Fitting a nanobody to a YceI-like protein

A surface that mixes charged and greasy side chains poses a double problem: a binder must cover the hydrophobic groups without stranding the polar ones away from water. This site on a lipid/polyisoprenoid-binding YceI-like domain-containing protein was such a surface, built mostly from loops and a helical stretch. The structures and binding effects described here may be plausible, but all were computed rather than measured.

Target sequence: MTVRKLTLMAGIVSGMGLSLGHANPAAAQAYKVDTVHSATVFRVKHMNTSYTYGRFNDITGQFALDEKDAKNSHLDIVVKTESIDTANANRDKHLKGTDFFNAVQYPTISFKSKSVTKSGADTFKVHGDLTLHGVTNPLALTVTRTGAGKDMKGKPVAGFETEFAIKRSDYKMNKMLEGIGDDVKIIVSVEGGQ

Starting nanobody (VHH): QLQLQESGPGLVKPSETLSLTCTVSGGSVSGIFVKWGWIRQPPGKGLEWIGDIFDNGSTNYNPSLENRVTISVDTSKNQFSLKLSSVTAADTAVYYCARIEFSGFMEPLKEVRGQGTLVTVSS

This is the structural model for those sequences.
Amino acid sequence: MTVRKLTLMAGIVSGMGLSLGHANPAAAQAYKVDTVHSATVFRVKHMNTSYTYGRFNDITGQFALDEKDAKNSHLDIVVKTESIDTANANRDKHLKGTDFFNAVQYPTISFKSKSVTKSGADTFKVHGDLTLHGVTNPLALTVTRTGAGKDMKGKPVAGFETEFAIKRSDYKMNKMLEGIGDDVKIIVSVEGGQ
Amino acid sequence: QLQLQESGPGLVKPSETLSLTCTVSGGSVSGIFVKWGWIRQPPGKGLEWIGDIFDNGSTNYNPSLENRVTISVDTSKNQFSLKLSSVTAADTAVYYCARIEFSGFMEPLKEVRGQGTLVTVSS
């Protein structure tokens, strides 16, 4: 046990002990998004026939899901538009251009929570704003806490997932609607650490 | 055979509106994976993209011009048009209309361009 390292109580100093070394309860509970172990996936219908899948490889931000008092929770997630990846270089170039995401003018997609309530043992209802293609709209999400634990260094990790749909026309992404569907399904899986 | 022909006045006075029409023959202005563009080349300079339009009226404009430019499409006449307001001598250029075709969803682009028409802005 820590018997071998009683200094741990002193050595890890305020680490887990404890909050006041953290000074700031909300900040002490915040998790930083781990880009490598997180994913943003979308799908859209092509020619009313099949789904094209894609992802954004660069997802960052921070979050806290407070099971004891959901009002202390927040999600602040940012995706770099340039990181879009549909496994086809010419399609990705077109999606980053002015017909779709216009990554030069709108380099990020972001979600910022406004309120969080607990809706089940591992579920939260999150209301916030999604900014996409320069347009900000309210969005309500069901967020599921998918796990919690410690990394290989003993630091806390936590995960969540959410699945939702948008209409891309609600974000003024109106090009080629007859050939590329308006409904976009999105799955976001996040792992974060402290 | 698909052909694009620019038409309109070759001389426009300063502060007035430059107005051009592109007539499409040998093909339709309507299309799912097609957009229609306007490009210009000032004397001795490179090509400058002005803007483009899909057959449903949805546009993209060059930010440097967007407060002066309007592009429209008339599917019944198989034409699309450019209006550039408040012109100055700097707007003197050869103006081209263009068809930009996408193969499938996001396949490589193909471009067909008209012959171009010189528009001079002068008193």

Residues are numbered sequentially along each chain, not by an antibody convention. Each step altered the best design so far, called the baseline.

1. N60Y changed a binder CDR2 asparagine that lay against target Thr98 and hydrogen-bonded to Asp99 and Lys175. The binder carrying it was predicted to underperform the baseline, and Asn60 stayed. No reliable pose emerged, but a bulky ring probably could not reproduce the bonds of the compact amide.

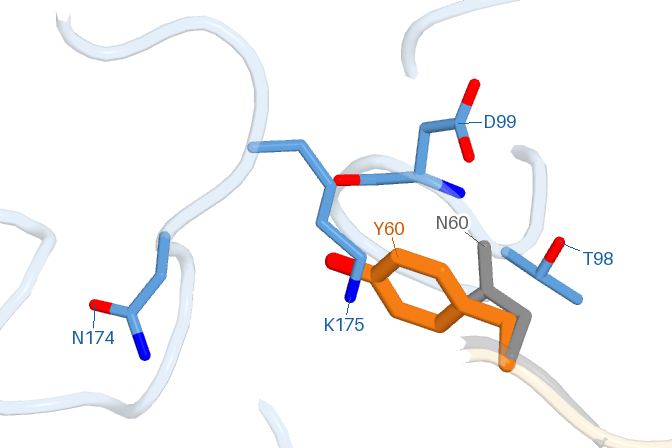
N60Y laid onto the earlier pose, with the old side chain gray, the new one orange, and target Thr98, Asp99, Asn174 and Lys175 blue. Throughout, dashed lines are the polar contacts of just the one model drawn; the text goes by what most predictions agree on, which may be fewer bonds.

2. G104D added a side chain in CDR3, where glycine had only grazed target His46. Versus the baseline, this variant was predicted to be the stronger binder, and it became the new baseline. Asp104 rested against His46 and hydrogen-bonded to it, while binder Phe105 lost contact with target Thr52. A carboxylate can accept a hydrogen bond from histidine, which probably explained the gain.

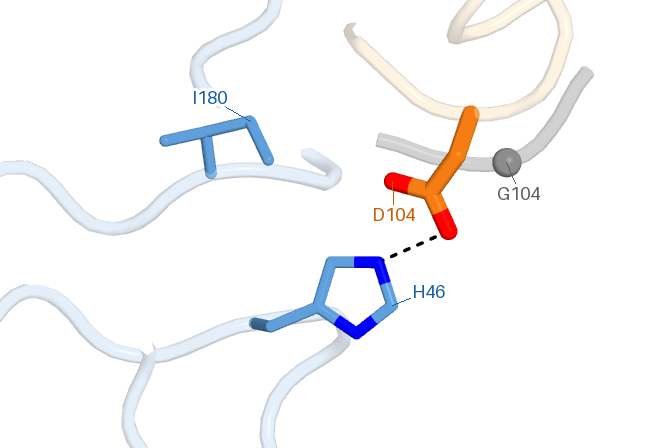
G104D beside target His46 and Ile180.

3. M106D replaced a CDR3 methionine that touched target Asn88, Asn90 and Arg91 and made a backbone hydrogen bond to His94. In the calculations, the change appeared to compromise binding severely, and it was dropped. The binder could not be placed with confidence. Even with Arg91 nearby, a short, charged side chain was apparently a poor substitute for a long, nonpolar one.

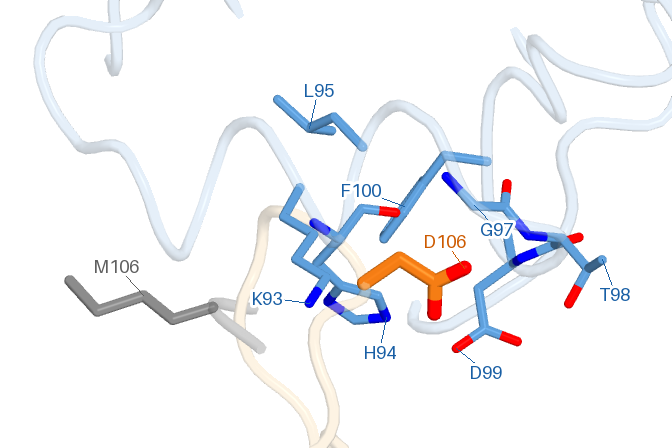
M106D laid onto the earlier pose, near target His94, Leu95, Asp99 and Phe100.

4. I32R+F54Y altered two loops. In CDR1, Ile32 had touched target Glu178; in CDR2, Phe54 had lain against target Asp99, Lys175 and Met176. With this pair, the binder's predicted hold loosened greatly, and neither change was kept. No dependable structure resulted, and the loss could not be assigned to either change alone.

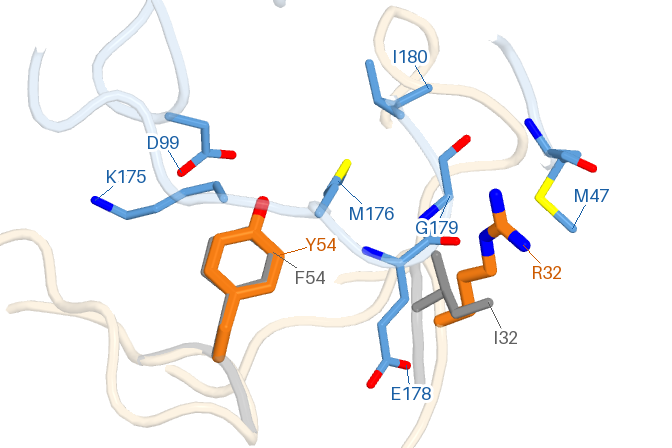
I32R+F54Y laid onto the earlier pose, near target Met47, Asp99, Lys175, Met176 and Glu178.

5. S58N enlarged a CDR2 serine that touched and hydrogen-bonded to target Lys175. Compared with the baseline, it produced far looser predicted binding, so Ser58 remained. The pose was uncertain. Both residues are polar, but the longer amide may have been unable to meet the lysine at a suitable distance and angle.

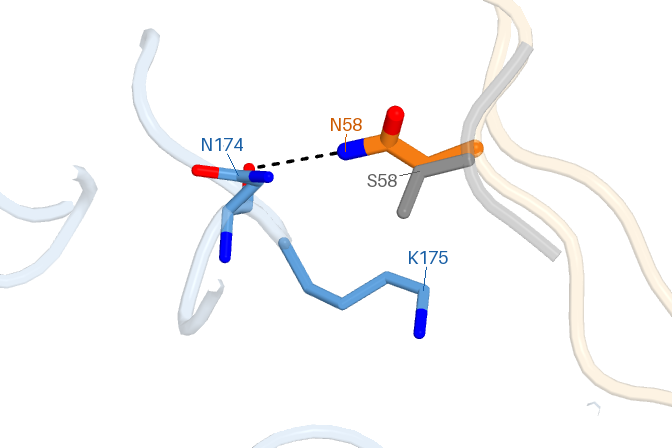
S58N beside target Asn174 and Lys175.

6. F54Y+M106I added a hydroxyl to the ring facing target Asp99, Lys175 and Met176, and replaced the methionine beside target Asn88, Asn90 and Arg91. This binder was predicted to fall far short of the baseline and was set aside, with no trustworthy pose. Isoleucine branches close to the backbone and may have fitted poorly, although the pair did not isolate that effect.

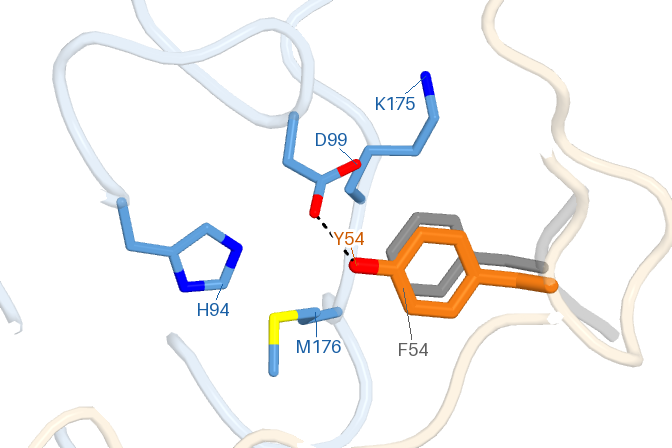
F54Y near target His94, Asp99, Lys175 and Met176.

7. K35A shortened the CDR1 lysine that lay against target Asp99 and formed a salt bridge with it. Versus the baseline, the variant was expected to be much the weaker binder, and Lys35 was retained. No clear pose was found. Losing the positive charge probably cost the salt bridge and may also have left the repulsion between binder Asp52 and target Asp99 unbalanced.

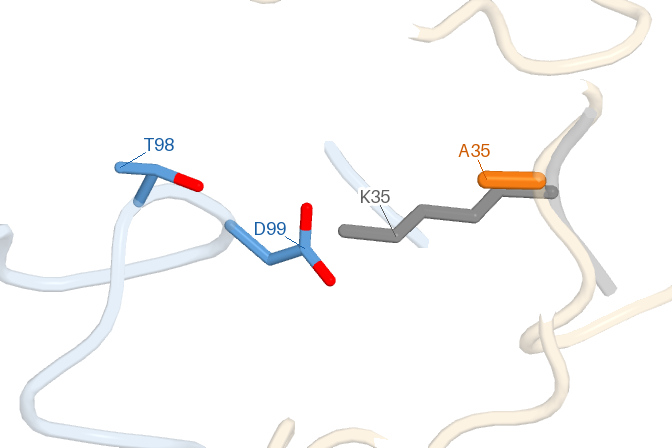
K35A laid onto the earlier pose, near target Thr98 and Asp99.

8. I32H put an imidazole where the binder's isoleucine had rested on target Glu178. The change appeared to damage computed binding badly and was discarded. The binding geometry was unresolved, and the modest original contact did not explain so large a loss.

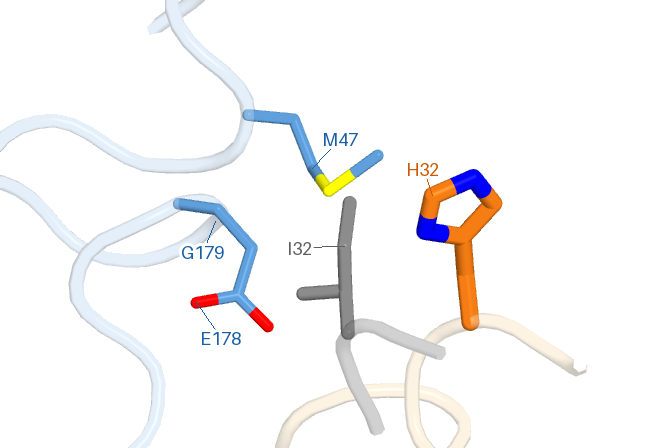
I32H near target Met47, Glu178 and Gly179.

9. F105R replaced a CDR3 phenylalanine that contacted target His46, Arg91, Leu95 and Ile180 and made a backbone hydrogen bond to His94. With it, the predicted hold was about unchanged, and the baseline stood. Arg105 only brushed target Asn88 and Arg91. However, binder Met106 left Asn88 for target Leu95 and Phe100, and binder Asp104 gained a backbone hydrogen bond to His46. These adjustments probably offset the loss of the ring.

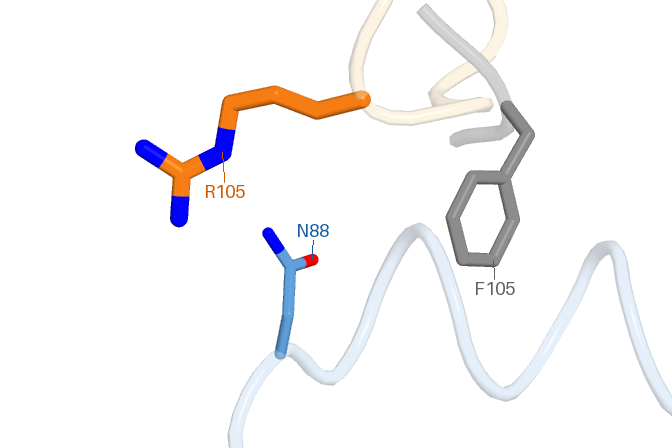
F105R near target Asn88, with the old binder laid onto the new pose.

10. E107Q neutralized a CDR3 glutamate that touched target Asn90 and Lys93 and formed a salt bridge with the lysine. Compared with the baseline, it produced looser modelled binding and was not kept. Gln107 scarcely reached Asn90, and binder Phe105 lost contact with target His46. Because the two side chains are similar in size, the missing charge was the likely cause.

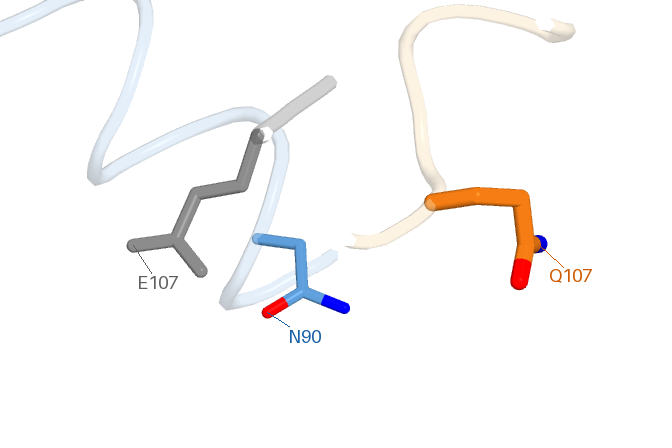
E107Q near target Asn90, with the old binder laid onto the new pose.

11. D104I put a hydrocarbon in place of the binder aspartate that touched and hydrogen-bonded to target His46. The binder carrying it was predicted to underperform the baseline by a wide margin, so Asp104 stayed. No convincing pose emerged. Isoleucine's side chain cannot hydrogen-bond, and its branching may also have strained the loop.

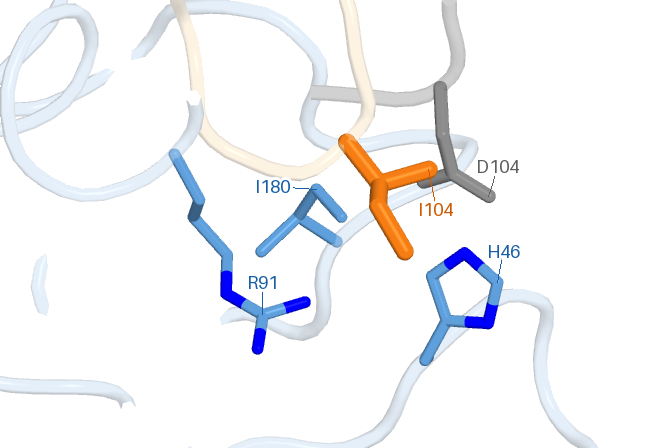
D104I laid onto the earlier pose, near target His46, Arg91 and Ile180.

12. F105N substituted a small amide for the ring lying against target His46, Arg91, Leu95 and Ile180. Versus the baseline, this variant was computed to be the stronger binder, and the change was carried forward with G104D. Asn105 touched and hydrogen-bonded to Arg91. As in step 9, binder Met106 traded target Asn88 for Leu95 and Phe100, and binder Asp104 gained a backbone bond to His46. Since arginine had allowed the same rearrangement without benefit, the advantage probably came from giving Arg91 a neutral hydrogen-bonding partner.

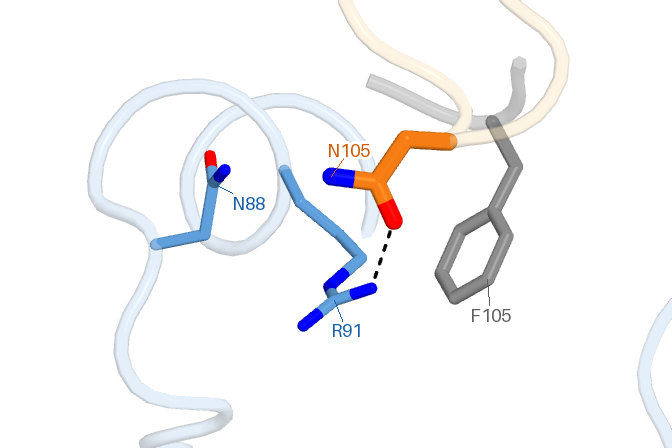
F105N near target Asn88 and Arg91, with the old binder laid onto the new pose.

13. F102Q+M106T made two CDR3 residues more polar. Phe102 had touched target His94 and Met176, while Met106 now sat among target Arg91, Leu95, Phe100, Met176 and Ile180. The pair appeared to weaken predicted binding sharply and was rejected. No reliable pose was obtained. Lost hydrophobic packing was a plausible cause, though the share of each change was unknown.

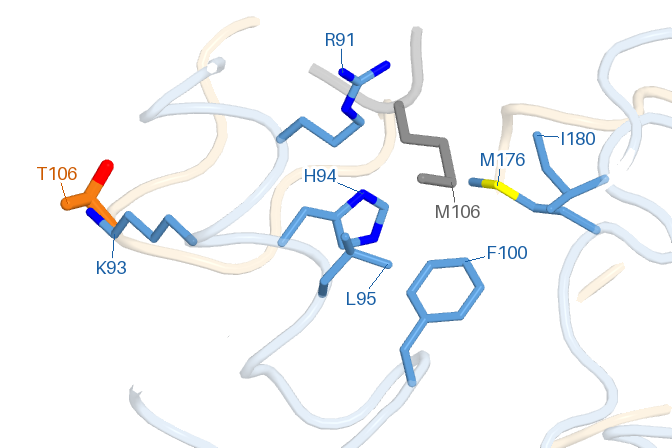
M106T laid onto the earlier pose, near target Arg91, Leu95, Phe100, Met176 and Ile180.

14. F33R+F54V replaced two binder rings. Phe33 in CDR1 had covered target Met47, Met176, Gly179 and Ile180, and Phe54 had met target Asp99, Lys175 and Met176. With these changes, the modelled hold loosened greatly, and the baseline stood. The binder adopted a different pose, in which neither new residue kept a consistent contact with the target. One or both rings had probably helped seat it around Met176.

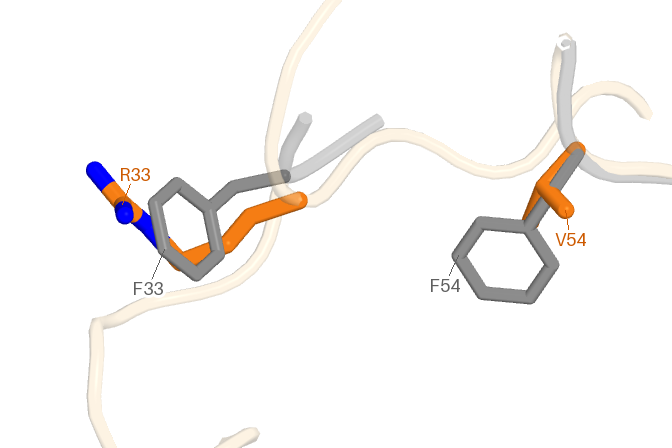
F33R+F54V with the old binder laid onto the new pose, where no target residue was close enough to draw.

15. F54Y+M106L changed the ring beside target Asp99, Lys175 and Met176, and the methionine among target Arg91, Leu95, Phe100, Met176 and Ile180. Compared with the baseline, the pair produced tighter predicted binding, and both changes were kept. Tyr54 preserved the ring's contacts and added a hydrogen bond to Asp99, while binder Lys35 stopped packing against Asp99 but kept its salt bridge. Leu106 retained methionine's contacts, including the backbone bond to target His94, and also packed against that histidine. Either change could have supplied the gain. F54Y had also been present in steps 4 and 6, so those losses probably reflected its partner changes or the earlier baseline, which lacked Asn105.

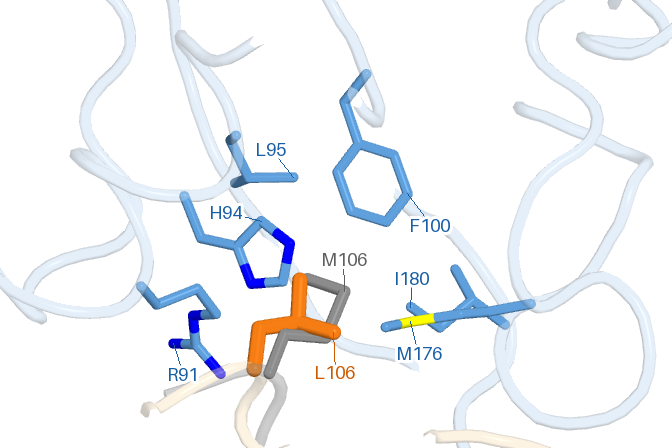
M106L among target Arg91, His94, Leu95, Phe100, Met176 and Ile180.

The best design overall carried F54Y+G104D+F105N+M106L. It was predicted to bind far better than the starting nanobody, with a confidently modelled interface.

Final sequence: QLQLQESGPGLVKPSETLSLTCTVSGGSVSGIFVKWGWIRQPPGKGLEWIGDIYDNGSTNYNPSLENRVTISVDTSKNQFSLKLSSVTAADTAVYYCARIEFSDNLEPLKEVRGQGTLVTVSS

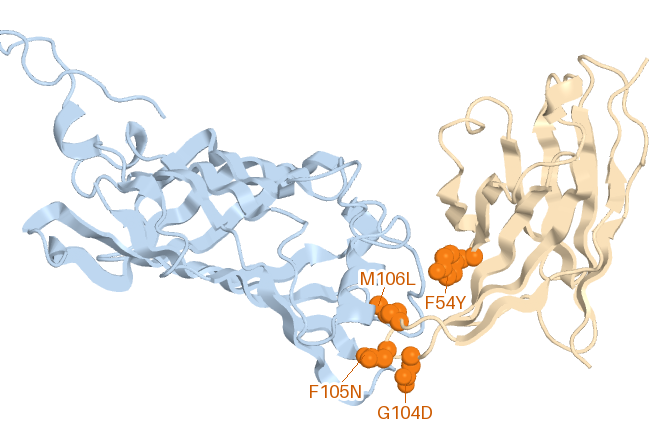
The whole final complex, with the target pale blue, the binder pale orange, and the side chains that differ from the start as orange spheres.

The predictions favored a binder with hydrophobic anchors and closely matched polar partners. Binder Phe33, Tyr54 and Phe102 placed aromatic rings around target Met176, while binder Leu106 lay against the nonpolar patch that included target Leu95, Phe100 and Ile180. Target Asp99 and Lys175 were best served by a positive charge at binder position 35 and by the compact hydrogen-bonding residues Ser58 and Asn60. In CDR3, the preferred residues were aspartate at 104 for target His46, asparagine at 105 for target Arg91, and glutamate at 107, although that glutamate ended beside target Asn88 and Asn90 rather than Lys93.

The predictions argued against removing the charge at binder position 35 or 107, enlarging 58 or 60, or placing histidine at 32, isoleucine at 104 or aspartate at 106. Replacing the aromatic anchors with nonaromatic residues, putting arginine at 32, or using isoleucine or threonine at 106 also looked unfavorable, though that evidence came only from paired changes.